The surface this nanobody covers on its target, a bacterial DUF3291 domain-containing protein, is largely hydrophobic. Aromatic side chains project from a helical stretch, and beside them lie a strand, a loop bearing a proline and a leucine, and the first few residues of the chain. Every structure and binding effect described here is predicted by computer, not measured at the bench.

The target sequence: MPAIPWRTFGAPDPNGDFAALLSYLPLKSYWRVFPFFFYTAQVMKQLASARGLLGYALLARPLSKRFWTLSAWKNGEALRAFVQHPPHLRIMTALAPHMDKTKFIRWTVKGSQLPLQWDHALERFDGNHTTKDG

The starting nanobody: QVQLQESGGGLVQPGGSLRLSCIASGRTSSIYEMGWFRQVPGKERTFVSGIDLSSGKTYYVNSVKGRFTISRDRAKNTVYLQMNSLKPEDTAVYYCAAFNILTWRAYWGQGTQVTVSS

The two are predicted to dock like this:
Amino acid sequence: MPAIPWRTFGAPDPNGDFAALLSYLPLKSYWRVFPFFFYTAQVMKQLASARGLLGYALLARPLSKRFWTLSAWKNGEALRAFVQHPPHLRIMTALAPHMDKTKFIRWTVKGSQLPLQWDHALERFDGNHTTKDG
Amino acid sequence: QVQLQESGGGLVQPGGSLRLSCIASGRTSSIYEMGWFRQVPGKERTFVSGIDLSSGKTYYVNSVKGRFTISRDRAKNTVYLQMNSLKPEDTAVYYCAAFNILTWRAYWGQGTQVTVSS
């Protein structure tokens, strides 16, 4: 499977509850695929030092202009802090006009369910109710 | 660390055919998708066709479906674009692109000119 495999950043309590996120990021234009790779490389550097990150994986289909991110966090506060901190904040602001309809799906997982599995995450995406902002 | 070399462009009459080649060299083992884009002067590059090197799945922009065929020779690290029934609106510089998803990098070739002139 051509994806960046799960990178682990913590050893969570197997019985603890943690925040999971699946982001779907479709681009309007093939020209934007190249800046998207550049920007997401910067976000990966931010993730490497993000407080409360337990792990992440990325999935890319450049030839169909579709990208997904999958991540697990200590709690929702850690996730919000990452999302709202530069460079992620600045990058998403720059990319937003060039995206088709994005989706963000959040759920709770037990530590024993980490690493998150793409098959299970994509079932949530395909079974597909529009996620409330939150 | 990946170099792409296109060839096969040229001048052809409407209805004619050309076959483009793109040879990848360097660190190619983790390149998973390759494709062709084209550019008319003064405009941005646009997608033409692509191929997933692991599954063989192919992609085409609607304006070339049925006329263009993308294929691969994995042993030679080469991707081909067979262009049939060429039209004046196919005139452009054609660029090969490659995507290394494991290192999160994208590469371009230098381009090859295709001119379809009545």

Residues are numbered sequentially along each chain, not by an antibody scheme. Each design makes one or two replacements in the best sequence so far, called the reference, and is compared with it.

What happens on changing tyrosine 59 to histidine? This tyrosine sits in CDR2, the binder's second recognition loop, and rests against target Leu63. Computed binding goes down, and the starting sequence remains the reference. The variant has no reliable docked position, but the smaller, more polar ring may be a poorer cover for leucine.

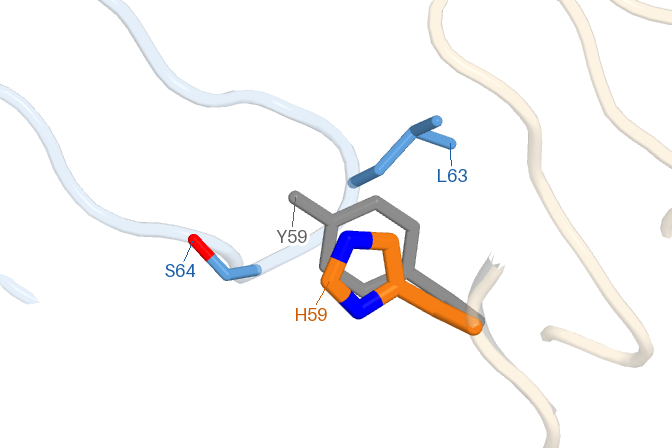
Tyrosine 59 to histidine, overlaid on the reference pose near target Leu63 and Ser64, with the old side chain gray, the new one orange and target residues blue. The close-ups each come from a single predicted structure, whose polar contacts are dashed; a bond that most other predictions lack is treated as absent in the text.

How about changing glutamate 33 to aspartate together with phenylalanine 99 to tyrosine? In CDR1, Glu33 touches target Leu63 and hydrogen-bonds to its backbone, while Phe99 in CDR3 lies among target Val33, Phe34, Phe37 and Pro62. The pair comes out behind in the prediction and is dropped. Its placement is uncertain. A shorter acid might miss the backbone, or a hydroxyl might sit badly among nonpolar groups, and this design cannot separate the two.

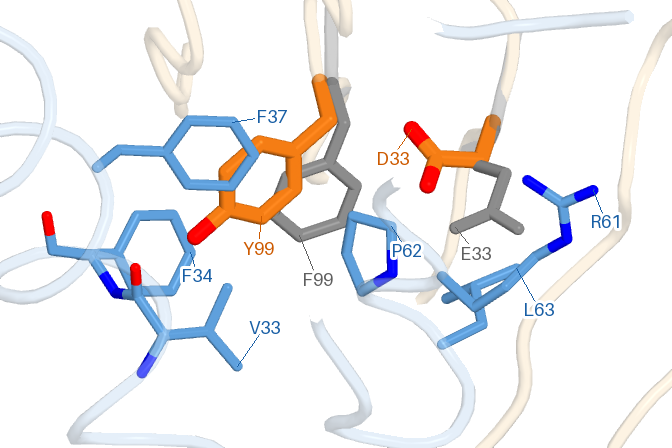
Glutamate 33 to aspartate and phenylalanine 99 to tyrosine, overlaid on the reference pose near target Phe34, Phe37, Pro62 and Leu63.

What does changing alanine 97 to tryptophan do? The alanine, at the base of CDR3, touches target Phe34. Computed binding stays about level, so alanine is retained. The tryptophan reaches target Pro62 and Leu63 as well, but binder Phe99 loses touch with target Val33 and Phe34. The gains and losses may simply cancel.

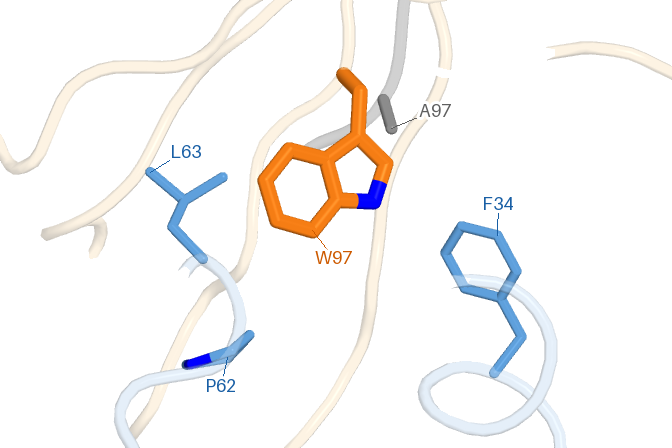
Alanine 97 to tryptophan, with target Phe34, Pro62 and Leu63.

How does changing tyrosine 59 to arginine compare? Here a flexible, charged chain replaces the CDR2 ring that lies against target Leu63. This design comes out behind in the prediction, with no dependable pose, and is set aside. Taken with the histidine result, it suggests that Leu63 prefers tyrosine's broad face to a more polar neighbor.

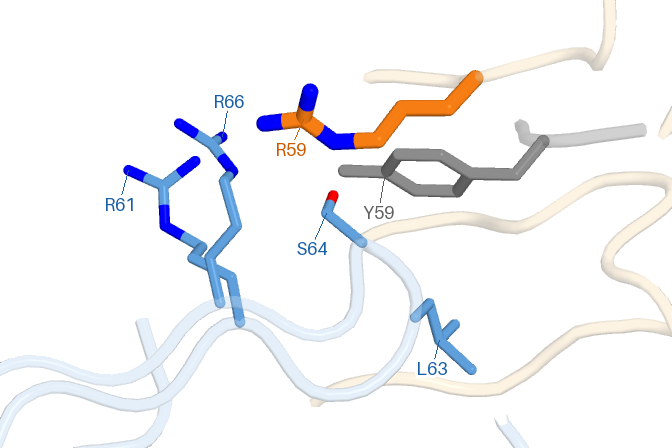
Tyrosine 59 to arginine, with target Arg61, Leu63, Ser64 and Arg66.

What follows from changing glutamate 33 to proline and tryptophan 104 to aspartate? Binder Glu33 bonds to the backbone of target Leu63. Trp104, in CDR3, occupies a pocket lined by target Ile4, Phe37, Thr40, Met44, Leu58, Ala60 and Phe67, and hydrogen-bonds to Thr40. Computed binding goes down, and neither replacement is kept. No convincing complex emerges. Proline cannot make glutamate's hydrogen bond, and aspartate brings charge to an oily pocket, so either could be responsible.

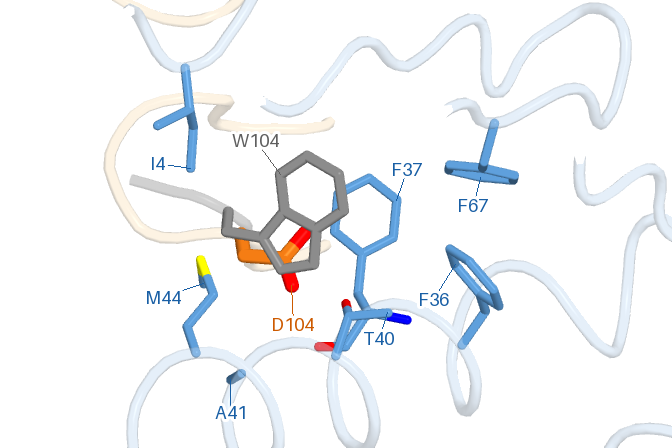
Tryptophan 104 to aspartate, overlaid on the reference pose among target residues including Ile4, Phe37, Thr40, Met44 and Phe67.

What about changing leucine 102 to glycine and threonine 103 to serine? Of these CDR3 residues, Leu102 only grazes target Ala3 and Ile4, and Thr103 makes no consistent contact. Computed binding goes up, and this design becomes the reference. Gly102 just brushes target Ile4, Ser103 still has no steady partner, and binder Ile101 picks up target Ala3. Smaller residues may let the loop settle more easily beside the target's N-terminus, though neither replacement can be credited alone.

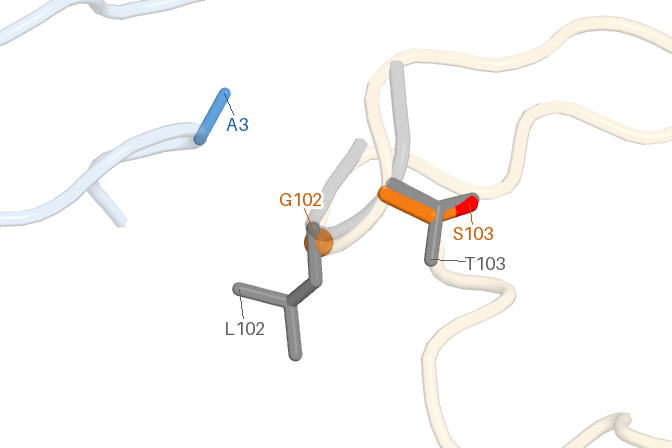
Leucine 102 to glycine and threonine 103 to serine, with target Ala3.

What is the effect of changing asparagine 100 to arginine? This CDR3 asparagine has no lasting contact with the target. The design comes out far ahead in the prediction and takes over as the reference. Arg100 itself only skims target Ala3, but contacts shift elsewhere: binder Tyr32 gains target Ala3 and Pro62, and the binder's framework Phe37 trades target Tyr30 for Leu63. The arginine's own contacts do not explain so large a gain, which may come indirectly from a change in loop shape or seating.

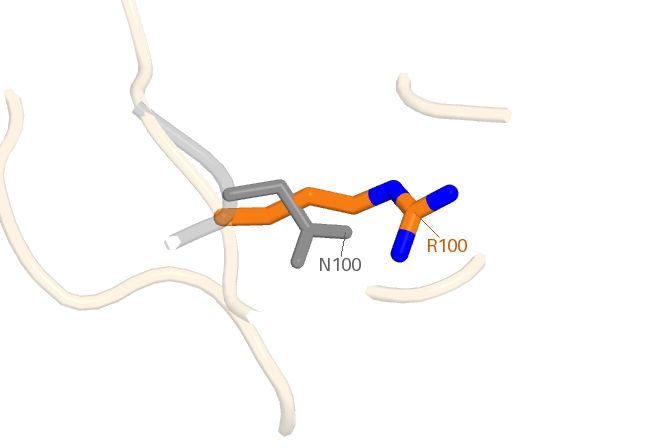
Asparagine 100 to arginine, with the earlier binder overlaid on the variant's pose and no target residue near enough to draw.

How does changing tryptophan 104 to glutamine play out? In the current reference, the tryptophan's pocket also includes target Ala3 and Ala41, and its hydrogen bond goes to the backbone of target Phe37. Computed binding goes down sharply, so tryptophan stays. Glutamine holds on to only target Ala41 and Met44. It can donate a hydrogen bond in principle, but probably lacks the wide nonpolar surface needed to fill this space.

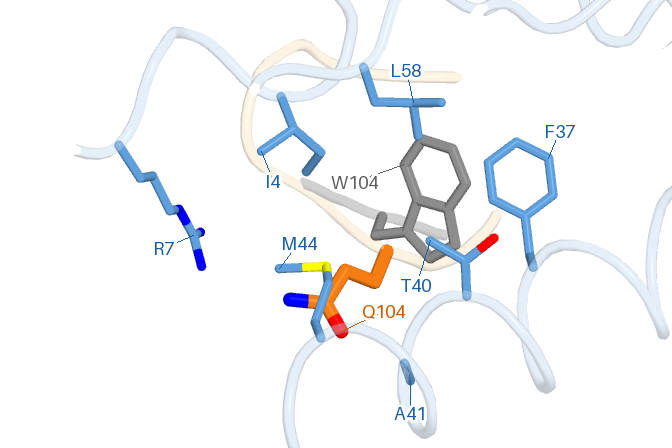
Tryptophan 104 to glutamine, with target residues including Ile4, Phe37, Ala41 and Met44.

What comes of changing isoleucine 101 to histidine? This CDR3 isoleucine now leans on target Met1 and Pro5. The prediction is roughly a tie, and the reference stands. Histidine keeps both partners, touches target Pro2 and hydrogen-bonds to its backbone, while binder Ser103 forms a backbone bond with target Ala3. New hydrogen bonds need not bring a net gain, perhaps because they replace bonds to water.

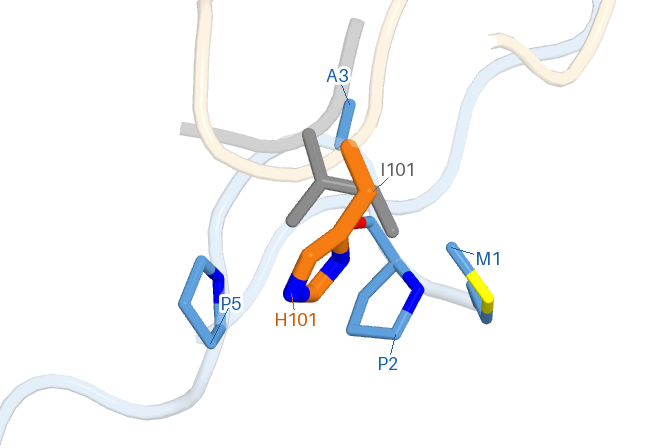
Isoleucine 101 to histidine, with target Met1, Pro2, Ala3 and Pro5.

Where does changing tyrosine 32 to lysine lead? The CDR1 tyrosine lies against target Ala3, Ala60 and Pro62. The design comes out far behind in the prediction and is discarded. It cannot be placed with confidence, but a plausible reading is that these small nonpolar residues suit a flat ring better than a mobile chain with a charged tip.

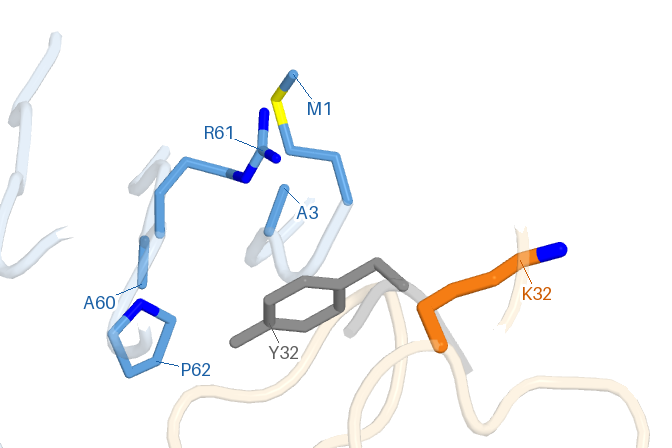
Tyrosine 32 to lysine, with target Met1, Ala3, Ala60, Arg61 and Pro62.

What does changing phenylalanine 99 to tyrosine do on its own? The binder's ring now sits among target Phe34, Phe37, Pro62 and Leu63. Computed binding goes down steeply, no trustworthy pose appears, and phenylalanine is retained. The only addition is a hydroxyl, which suggests that this hydrophobic site lacks either room or a hydrogen-bond partner for it.

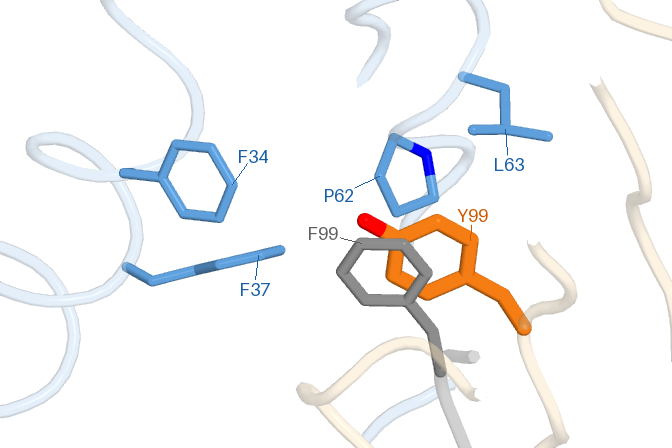
Phenylalanine 99 to tyrosine, with target Phe34, Phe37, Pro62 and Leu63.

How does a design fare that changes glycine 50 to alanine and tryptophan 104 to phenylalanine? Gly50, in CDR2, makes glancing contact with target Leu63, while Trp104 fills the pocket around target Phe37, Met44 and Leu58. The pair comes out far behind in the prediction and is not carried forward. Without a credible complex, the cause stays open: the added methyl could crowd Leu63, or the smaller ring, unable to donate a hydrogen bond, could fit the pocket poorly.

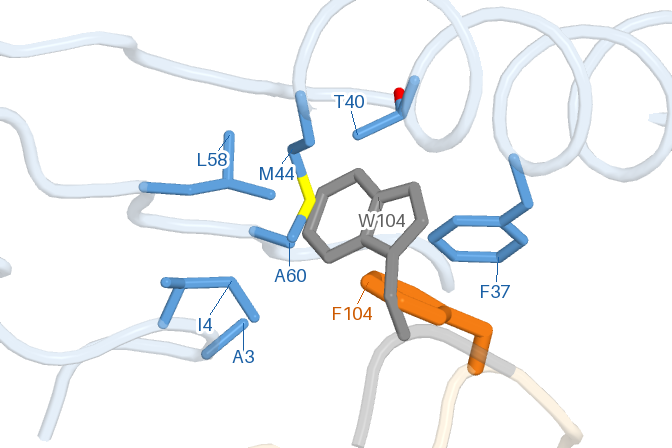
Tryptophan 104 to phenylalanine, with target residues including Ile4, Phe37, Thr40, Met44 and Leu58.

What happens on changing isoleucine 101 to serine? The isoleucine's partners are still target Met1 and Pro5. Computed binding goes up, making this the new reference. Serine keeps Met1, gives up Pro5 and hydrogen-bonds to the backbone of target Pro2. Histidine also bonds there without coming out ahead, so the bond alone is an unlikely explanation. Serine's small size may let it form with less crowding.

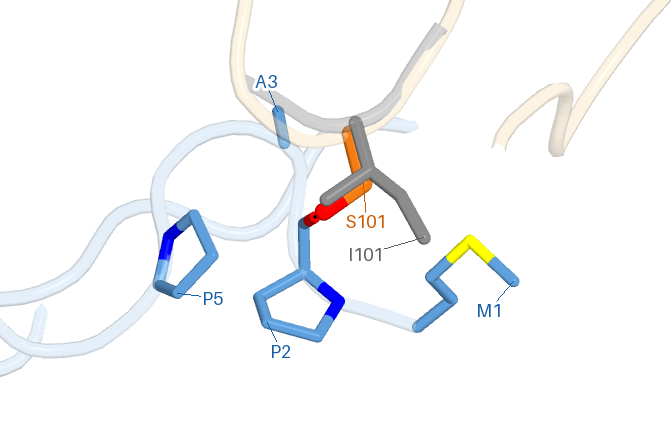
Isoleucine 101 to serine, with target Met1, Pro2, Ala3 and Pro5.

What about changing tryptophan 104 to tyrosine? The tryptophan touches its familiar pocket, now including target Phe36, and still bonds to the backbone of target Phe37. The design comes out far behind in the prediction, leaving the reference as it is. Tyrosine contacts only target Ile4, Ala41 and Met44, and the hydrogen bond is gone. Aromatic character alone seems insufficient without the size and shape of tryptophan's fused rings.

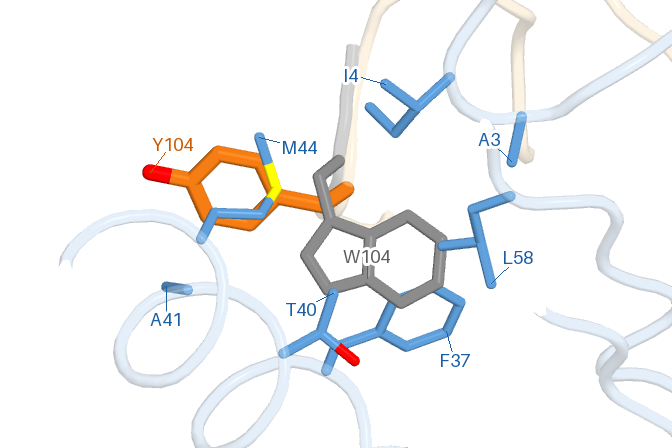
Tryptophan 104 to tyrosine, with target residues including Ile4, Phe37, Ala41 and Met44.

How does the interface respond to changing phenylalanine 99 to glutamine? The ring bridges the target's helical Phe34 and Phe37 and its loop residues Pro62 and Leu63. Computed binding goes down by a wide margin, and the replacement is dropped. The variant finds no clear docking position. As with tyrosine, a polar group is probably unwelcome here, and glutamine also gives up the aromatic surface.

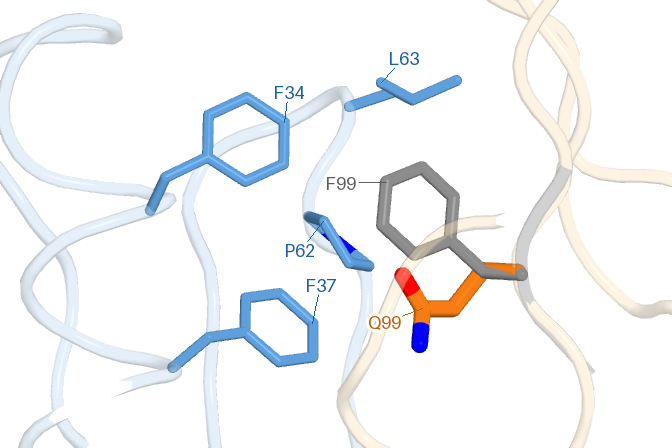
Phenylalanine 99 to glutamine, overlaid on the reference pose near target Phe34, Phe37, Pro62 and Leu63.

What is the result of changing tyrosine 32 to isoleucine? In this reference the tyrosine spans target Met1, Ala3, Ala60, Arg61 and Pro62. In the prediction the design comes out far behind, its pose unresolved, so tyrosine remains. Since both lysine and the hydrophobic isoleucine fare badly, the site probably depends on the ring's reach and flat shape.

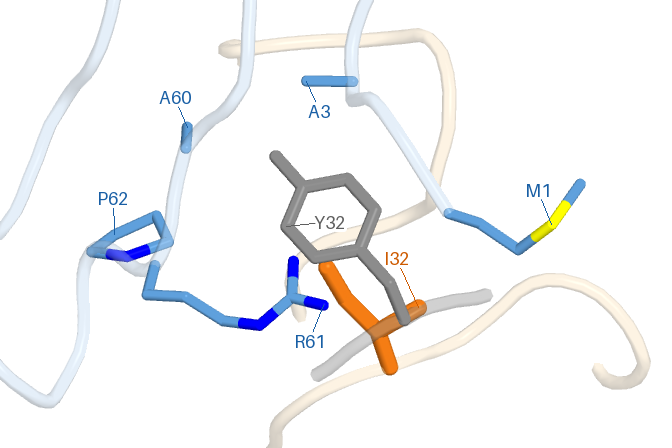
Tyrosine 32 to isoleucine, with target Met1, Ala3, Ala60, Arg61 and Pro62.

What does changing tryptophan 104 to glycine do? The tryptophan extends among target Ile4, Phe37, Met44, Leu58, Phe67 and their neighbors. Computed binding goes down heavily, and the reference is unchanged. Glycine makes only faint contact with target Phe37. Binder Asp52 gains a contact with target Arg61, but that apparently cannot make up for a vacated pocket.

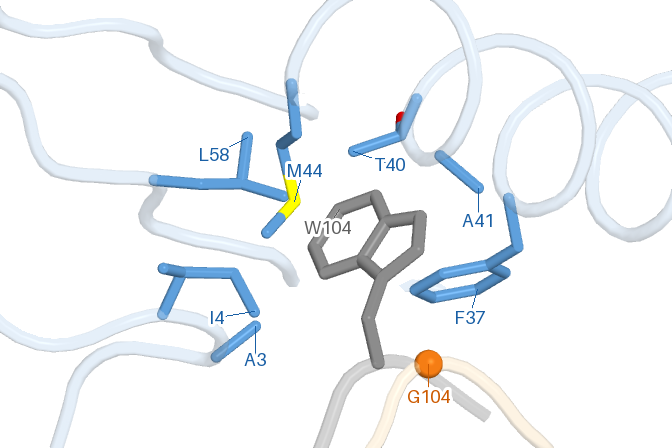
Tryptophan 104 to glycine, with target residues including Ile4, Phe37, Thr40, Met44 and Leu58.

The best design overall carries four neighboring CDR3 replacements: asparagine 100 to arginine, isoleucine 101 to serine, leucine 102 to glycine and threonine 103 to serine. It comes out far ahead of the start in the prediction, with a confidently modelled interface.

Its sequence: QVQLQESGGGLVQPGGSLRLSCIASGRTSSIYEMGWFRQVPGKERTFVSGIDLSSGKTYYVNSVKGRFTISRDRAKNTVYLQMNSLKPEDTAVYYCAAFRSGSWRAYWGQGTQVTVSS

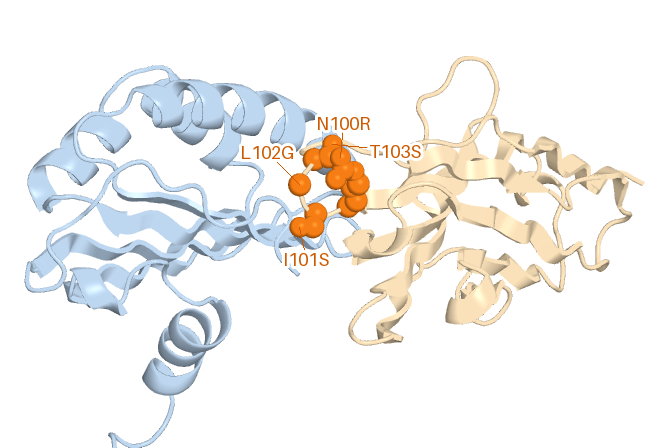
The whole final complex, with the target pale blue, the binder pale orange and the side chains that differ from the start as orange spheres.

For this target, the predictions favor a binder anchored by aromatic side chains. Position 104 calls for tryptophan, filling the pocket between helix and strands and bonding to the backbone of target Phe37. Position 99 calls for phenylalanine against target Phe34, Phe37, Pro62 and Leu63. Tyrosine is preferred at 32, where it spans the target's N-terminus and the stretch from Ala60 to Pro62, and at 59, beside target Leu63. In the final model, binder Glu33 also bonds to the Leu63 backbone, binder Asp52 forms a salt bridge with target Arg61, and framework residues cover target Tyr30, Trp31 and Phe34, though no design tests these alone.

The predicted gains lie just before the tryptophan: arginine at 100, for reasons the contacts leave unclear, a small hydrogen-bonding serine at 101, and the compact glycine and serine pair at 102 and 103. Extra bulk at 97 brings no computed benefit. The predictions argue against smaller side chains at 104, polar groups at 99, and trading the tyrosines for lysine or isoleucine at 32, or for histidine or arginine at 59.